Designing a helical minibinder against ribosomal protein uL10

The site on the bacterial large ribosomal subunit protein uL10 poses a problem of mixed chemistry. Much of it is helical surface rich in leucine, valine and methionine, but glutamates, arginines and lysines lie among and around these apolar residues. A binder has to cover the greasy surface while accommodating the charges.

The target sequence is: MAEEKKPQRIAKERKVEKIREKMHSASSIILSDYRGLDVEEMSNLRRRLRGEGIEYEVIKNTLIRLAVKGERYEEGLLPYLKGPTAIAFGYEDPLGGVKILTNFSRKHEALSVKVGIVEGRLIDRERIKELACLPSYEGLLSLVTFMIKSPLPGLVNVLKGNMRNLVFTLKNIGAVKEGTTENTEP

The starting design, a three-helix minibinder of 67 residues, is: GDEERQAIIEQLRAANKEAVALIKAGNPAGMEKLLLVYAGLAEVLEGDEQEPTFRQFHREFVRDLLA

The two are predicted to dock like this:
């Protein structure tokens, strides 16, 4: 009989399975080193992440290695599994966790972002910093709402007047930026 | 009709990809174009379609930017 194998092994296999499920469902997965954060800082970070629906969990590196076995990004991820690791799992917004962790690490040097997997791609810390500069989903909606309420831009008037004109305007914005106006206008 | 509306949504999807290309090239018109895509979606979409479609476009933007 093999029943002594073991509550420890069964529990480990269940943890690995859950981690694997989360990694497959998540749109963003950000690994960080959290050593040196005090209890209040960690509580603050967890609260911010929870407000965006982002799970943040301390996971042993051995479990992470097992959970990513067979993934395309496995080899690229393994070198980052040094020292303690916490993972942020973002499900709906691929940038929410990226922005929160990057901004938090700027203010709290004890938090260090290791690496991320965003929309299935492995990205290093420098690339994560670049992504953090992009608008989140909610940020984008706020900017769009502000732009629509502006009393001025002709682009907003195009939106209200004719959807065909909107598509035409979008196609032309990048095209007229350059020296098509080098002769002064008459 | 609904067919013309769907065609406009597909044109906005193409514009979303063009915005990505402009942003990758460092062209400031890229962000402007991106915002107009979402403003156009807000005009074309009603009710329960708005949030799922906006989220889809945002994920495509991020995915294409990383490609």
């Amino acid at each position: 009989m093999a029943e002594e194998k073991k509550p420890q092994r069964i529990a480990k296999e269940r943890k690995v399975e859950k981690i694997r499920e989360k990694m497959h469902s998540a749109s963003s997965i950000i690994l960080s080193d959290y050593r040196g954060l005090d209890v209040e800082e960690m509580s603050n970070l967890r609260r911010r992440l929870r407000g965006e629906g982002i799970e943040y969990e301390v996971i042993k590196n051995t479990l992470i290695r097992l959970a990513v076995k067979g993934e395309r990004y496995e080899e690229g991820l393994l070198p980052y599994l040094k020292g303690p690791t916490a993972i942020a799992f973002g499900y709906e917004d691929p940038l929410g966790g990226v922005k929160i962790l990057t901004n938090f690490s700027r203010k709290h040097e004890a938090l260090s972002v290791k690496v991320g997997i965003v929309e299935g791609r492995l990205i290093d810390r420098e690339r994560i910093k670049e992504l953090a500069c992009l608008p989140s989903y909610e940020g984008l909606l706020s900017l769009v709402t502000f732009m629509i309420k502006s009393p001025l831009p002709g682009l907003v008037n195009v939106l209200k007047g004719n959807m065909r004109n909107l598509v035409f305007t979008l196609k032309n914005i990048g095209a007229v930026k350059e020296g098509t106006t080098e002769n002064t206008e008459p | 009709g609904d067919e013309e509306r769907q065609a406009i949504i597909e044109q906005l999807r193409a514009a979303n990809k063009e915005a990505v290309a402009l942003i990758k090239a460092g062209n400031p018109a890229g962000m402007e174009k991106l915002l107009l895509v979402y403003a156009g979606l807000a005009e074309v979409l009603e009710g329960d379609e708005q949030e799922p479609t906006f989220r889809q476009f945002h994920r495509e933007f991020v995915r294409d930017l990383l490609a």

All structures and changes in binding described here come from computation, and none has been checked by experiment. Each candidate carries substitutions in the binder and is compared with the baseline, the best design up to that point.

1. L35I, in helix 2, leaves predicted binding about the same. Leu35 rests against the target's Leu143 and Met147, and isoleucine keeps both while adding Val144. Elsewhere, the binder's Ala15 loses touch with target Leu170. This apolar patch appears to accept either isomer, and the starting design remains the baseline.

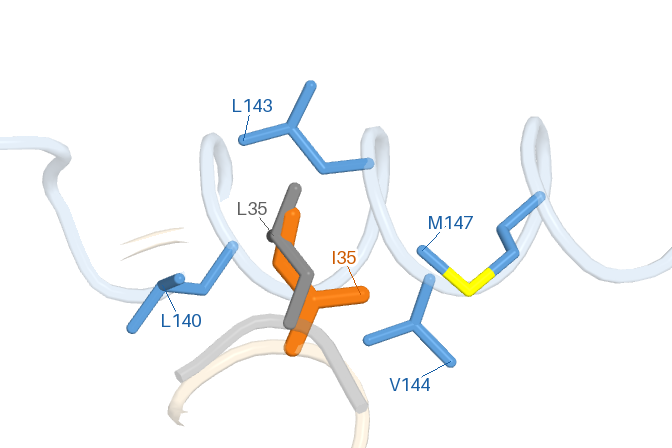
The L35I substitution beside target Leu143, Val144 and Met147, with the old side chain gray, the new one orange and target residues blue. Here and below, any dashes link polar atoms that lie close in one sampled model; some don't hold up in repeat predictions, and the text doesn't count them.

2. With L22V in helix 1 and A39S in helix 2, computed binding goes down. Leu22 lies against target Gly174, whereas the shorter valine finds no steady partner. Ala39 meets target Leu159, but serine only grazes Val144 and Met147, bringing a hydroxyl into apolar surroundings. The backbone hydrogen bond from binder Leu65 to target Arg127 also disappears. Either substitution could be responsible, and neither is kept.

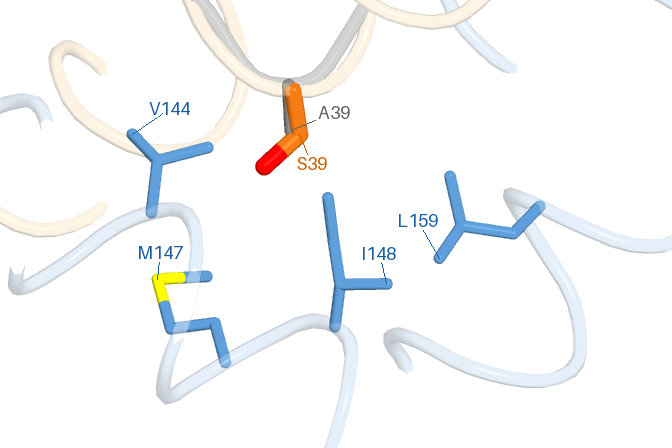
The A39S substitution near target Val144, Met147 and Leu159.

3. R55K, in helix 3, comes out behind in the prediction. Arg55 forms a salt bridge with target Glu92 and packs against both that residue and Tyr137. Lysine retains the bridge and the tyrosine contact but no longer packs on Glu92, and a new contact between binder Glu43 and target Met163 does not compensate. The broad, flat guanidinium group may offer a fit that charge alone cannot. Arginine stays.

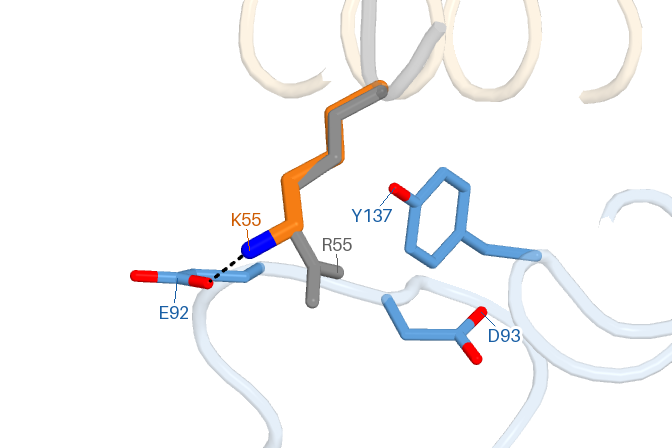
The R55K substitution with target Glu92, Asp93 and Tyr137.

4. Predicted binding is weaker with E51S, also in helix 3. Glu51 only brushes target Tyr137, and serine makes no lasting contact. The binder even gains contacts, from Glu43 to Met163 and from the Glu49 backbone to Tyr137, so the interface does not explain the decline. Serine's lower helix propensity is one possible cause. The substitution is dropped.

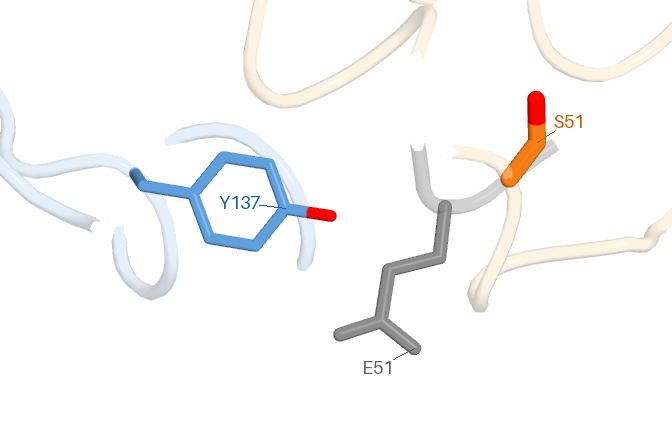
The E51S substitution near target Tyr137.

5. R59Q, further along helix 3, is predicted to be harmful. Arg59 lies across the target's Ser27, Pro94 and Glu119 and forms a salt bridge with the glutamate. Glutamine, shorter and neutral, keeps only the packing on Glu119. Both reach and charge probably matter here, and the baseline keeps its arginine.

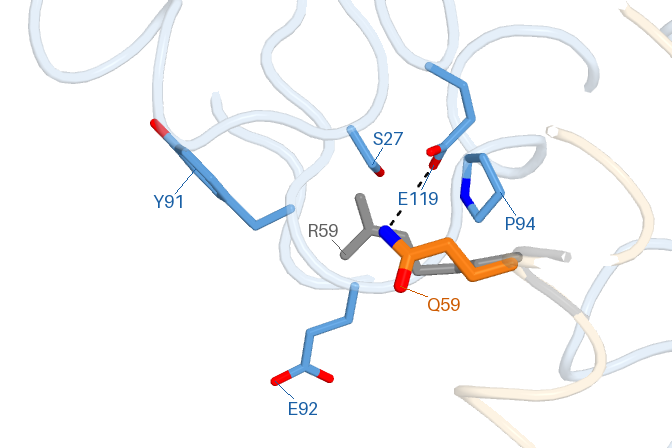
The R59Q substitution among target Ser27, Pro94 and Glu119.

6. E32L, in helix 2, makes no real difference to computed binding. Glutamate and leucine both pack against target Ile173, and binder Glu43 again picks up Met163. The methylene groups of glutamate may already provide what apolar contact this spot offers. The baseline is unchanged.

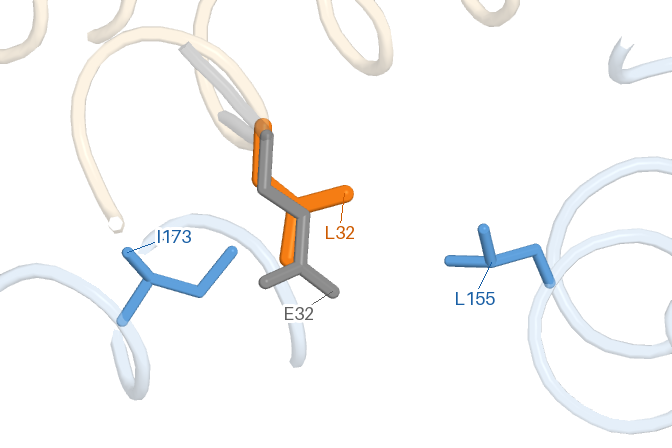
The E32L substitution near target Leu155 and Ile173.

7. N27W and P28W, where a loop enters helix 2, make predicted binding much weaker. Asn27 packs against target Lys177, which Pro28 touches lightly, but neither tryptophan holds a steady contact with the target. Asparagine and proline often favor the start of a helix, so replacing them with bulky rings may disturb the binder's own structure. Their separate effects are unknown, and both substitutions are discarded.

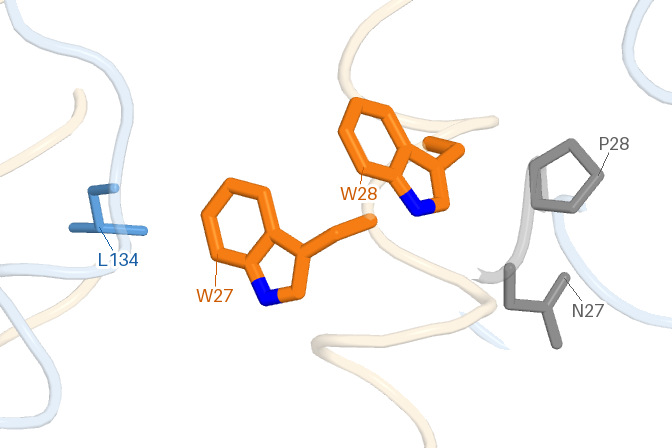
The N27W and P28W substitutions, with the old binder superposed on the new pose and target Leu134 drawn.

8. With F54M, in helix 3, computed binding goes up. Phe54 contacts the target's Tyr137 and Leu141, while methionine contacts only Tyr137, and binder Val44 loses its hold on Met163. These losses do not account for the gain, although a flexible chain might settle against the tyrosine more easily than a rigid ring. This candidate becomes the baseline.

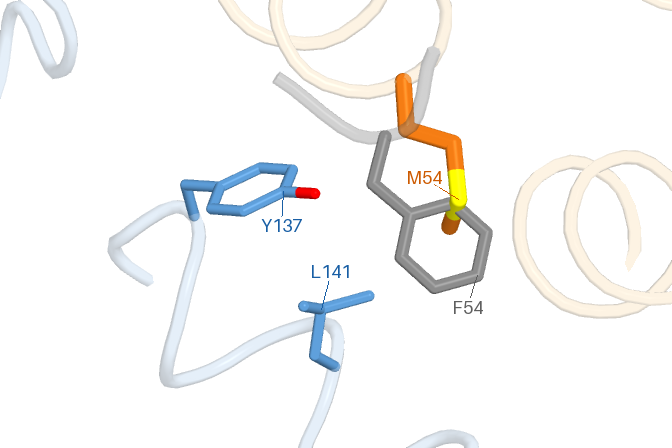
The F54M substitution beside target Tyr137 and Leu141.

9. E4D, in helix 1, is predicted to be harmless but no help. Glu4 barely reaches target Arg164, and the shorter aspartate has no steady contact, while binder His58 gains packing on Leu140. Little seems to depend on so marginal a contact in this baseline, and Glu4 is retained.

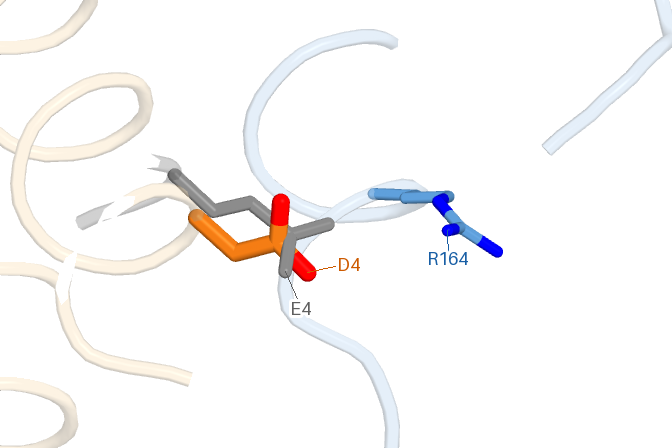
The E4D substitution near target Arg164.

10. The pair Y38F and G40A, in helix 2, comes out ahead in the prediction. Phenylalanine packs on target Leu140 as tyrosine does, without a hydroxyl to accommodate. Gly40 only skims the target's Met163 and Leu166, whereas alanine sets a methyl group against Leu166 and is generally the better helix former. The gain comes even though binder Glu51 now sits near the like charge of target Glu92. The credit cannot be divided between the substitutions, and both enter the baseline.

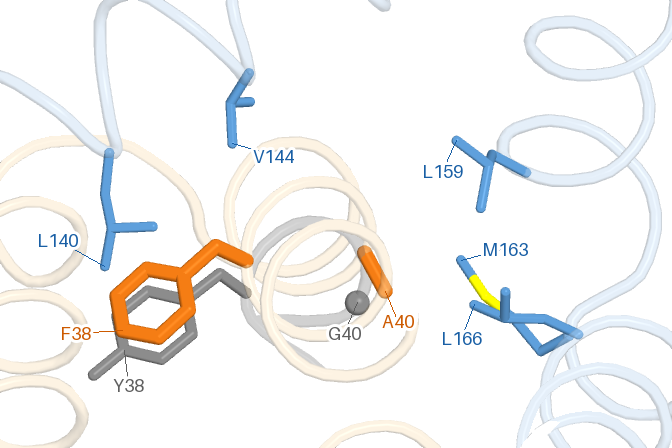
The Y38F and G40A substitutions with target Leu140, Val144, Met163 and Leu166.

11. Computed binding goes down sharply with R55E. In the current baseline, Arg55 of helix 3 forms salt bridges with the target's Glu92 and Glu138. Glutamate still packs on Tyr137, but it forfeits those bridges and places a negative charge next to Glu92. Binder Arg59 also stops packing on Glu119, and Glu51 is no longer close to Glu92. Exchanging attraction for repulsion at position 55 is the likely cause, and the candidate is set aside.

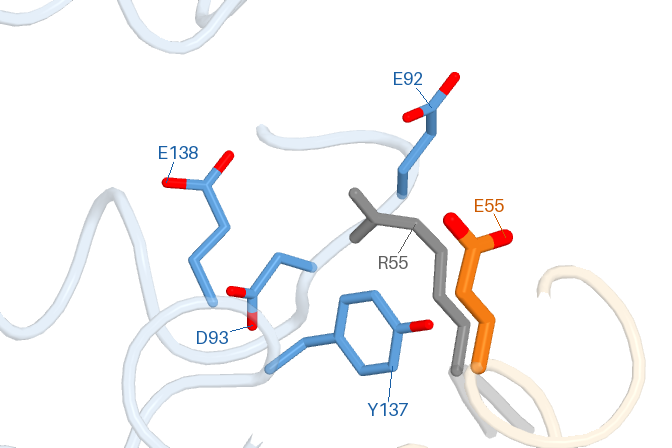
The R55E substitution among target Glu92, Asp93, Tyr137 and Glu138.

12. A39M, in helix 2, comes out level in the prediction. Ala39 now touches the target's Val144, Met147 and Leu159 only lightly, and methionine packs against all of them. At the same time, binder Arg63 loses its salt bridge with Glu119, which may offset the extra packing. There seems to be room for a larger apolar group, but with no net benefit alanine stays.

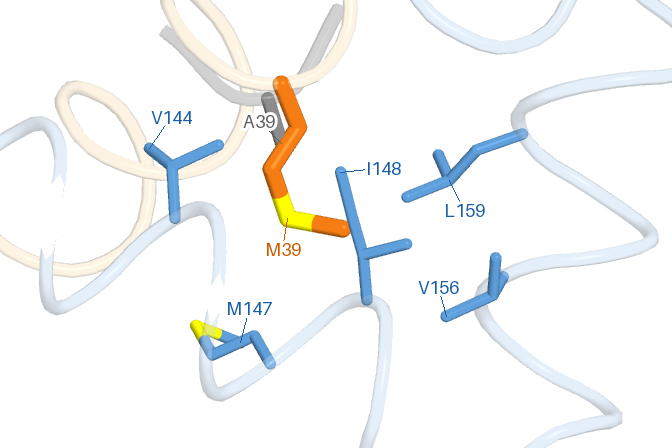
The A39M substitution facing target Val144, Met147 and Leu159.

13. A40S in helix 2 together with R55F in helix 3 gives weaker predicted binding. Serine gives up alanine's packing on target Leu166 and merely grazes Met163. Phenylalanine lies against Glu92, Asp93 and Tyr137 but cannot replace arginine's salt bridges to Glu92 and Glu138. Binder His58 and Arg59 also lose packing on Pro94 and Glu119, respectively, while Glu51 moves away from Glu92. The result fits a preference for arginine at 55, though serine may share the blame. Neither is carried forward.

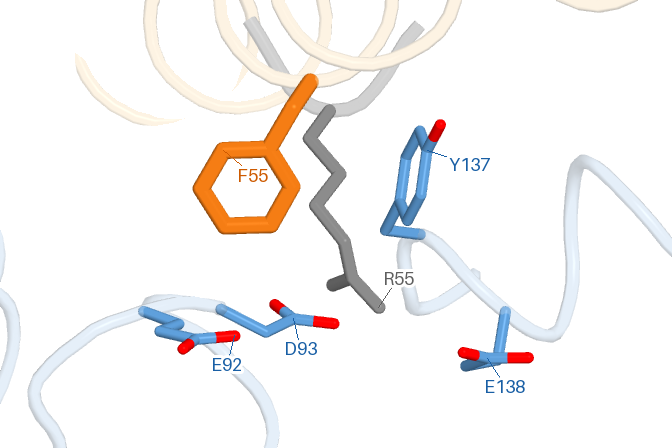
The R55F substitution with target Glu92, Asp93, Tyr137 and Glu138.

14. L65F, near the end of helix 3, is predicted to be helpful. Leu65 packs on target Leu134 and makes a backbone hydrogen bond to Arg127. Phenylalanine loses that bond but spans both Leu131 and Leu134, and its wider apolar face plausibly covers this patch better. Other gains may contribute: binder Glu4 forms a salt bridge with Arg164, Ala39 packs on Leu159, and Phe61 on Pro135. The candidate becomes the baseline.

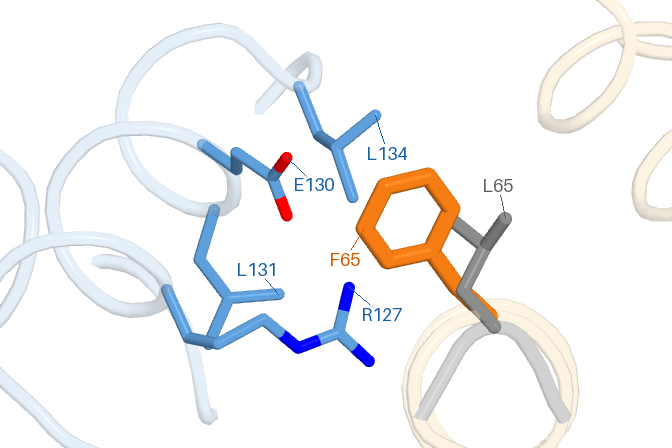
The L65F substitution beside target Arg127, Leu131 and Leu134.

15. L36E, in helix 2, leaves computed binding roughly where it was. Leu36 packs against the target's Leu155 and Leu170, while glutamate has no steady contact and the pose shifts. The binder loses the Glu4 salt bridge to Arg164, the Gln11 contact with Val167 and the Lys33 hydrogen bond to the Leu170 backbone. It gains a backbone hydrogen bond from Phe65 to Arg127. The contacts do not explain why these losses cost so little, and Leu36 is kept.

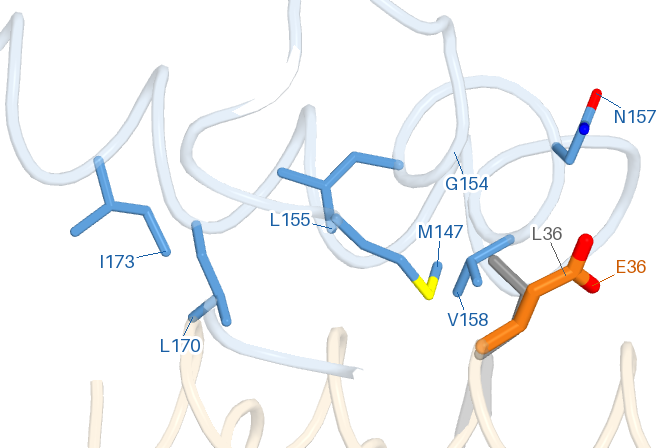
The L36E substitution near target Leu155, Leu170 and Ile173.

The best design overall is candidate 14, which combines Y38F, G40A, F54M and L65F. Its predicted binding is much stronger than that of the starting design, and its interface is modelled with confidence.

Its sequence is: GDEERQAIIEQLRAANKEAVALIKAGNPAGMEKLLLVFAALAEVLEGDEQEPTMRQFHREFVRDFLA

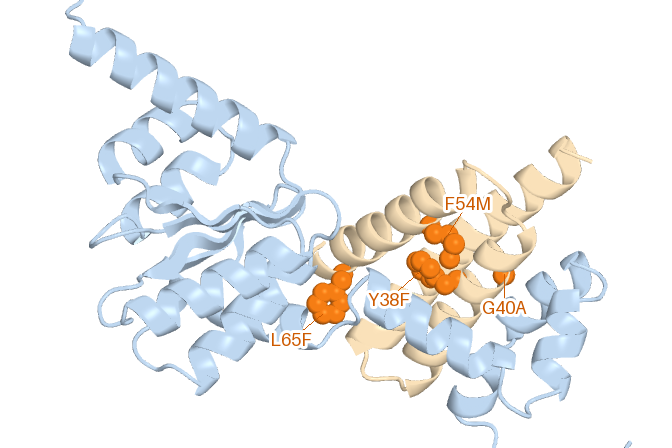
The final complex, with the target pale blue, the binder pale orange and the side chains that differ from the start as orange spheres.

The predictions favor a binder that lays apolar side chains along the target's helices and meets its acidic loops with arginine. Helix 2 supplies much of the apolar face: Leu34 and Phe38 on target Leu140, leucine or isoleucine at 35 on Leu143 and Met147, alanine or methionine at 39 on Leu159, and Ala40 on Leu166. Phe38 and Ala40 are supported only as a pair, while positions 32 and 36 tolerate either leucine or glutamate.

On helix 3, the predictions favor Arg55 against target Glu92 and Glu138, Arg59 against Glu119, methionine at 54 against Tyr137, and phenylalanine at 65 across Leu131 and Leu134. The binder's His58, Phe61, Val62, Arg63 and Leu66 complete this face, though their preferences are untested.

The predictions argue most strongly against a negative charge at 55 and against paired tryptophans at 27 and 28. They also disfavor lysine at 55, glutamine at 59 and serine at 51, with less certain evidence against valine at 22, serine at 39 or 40, and phenylalanine at 55, each tried only alongside another substitution.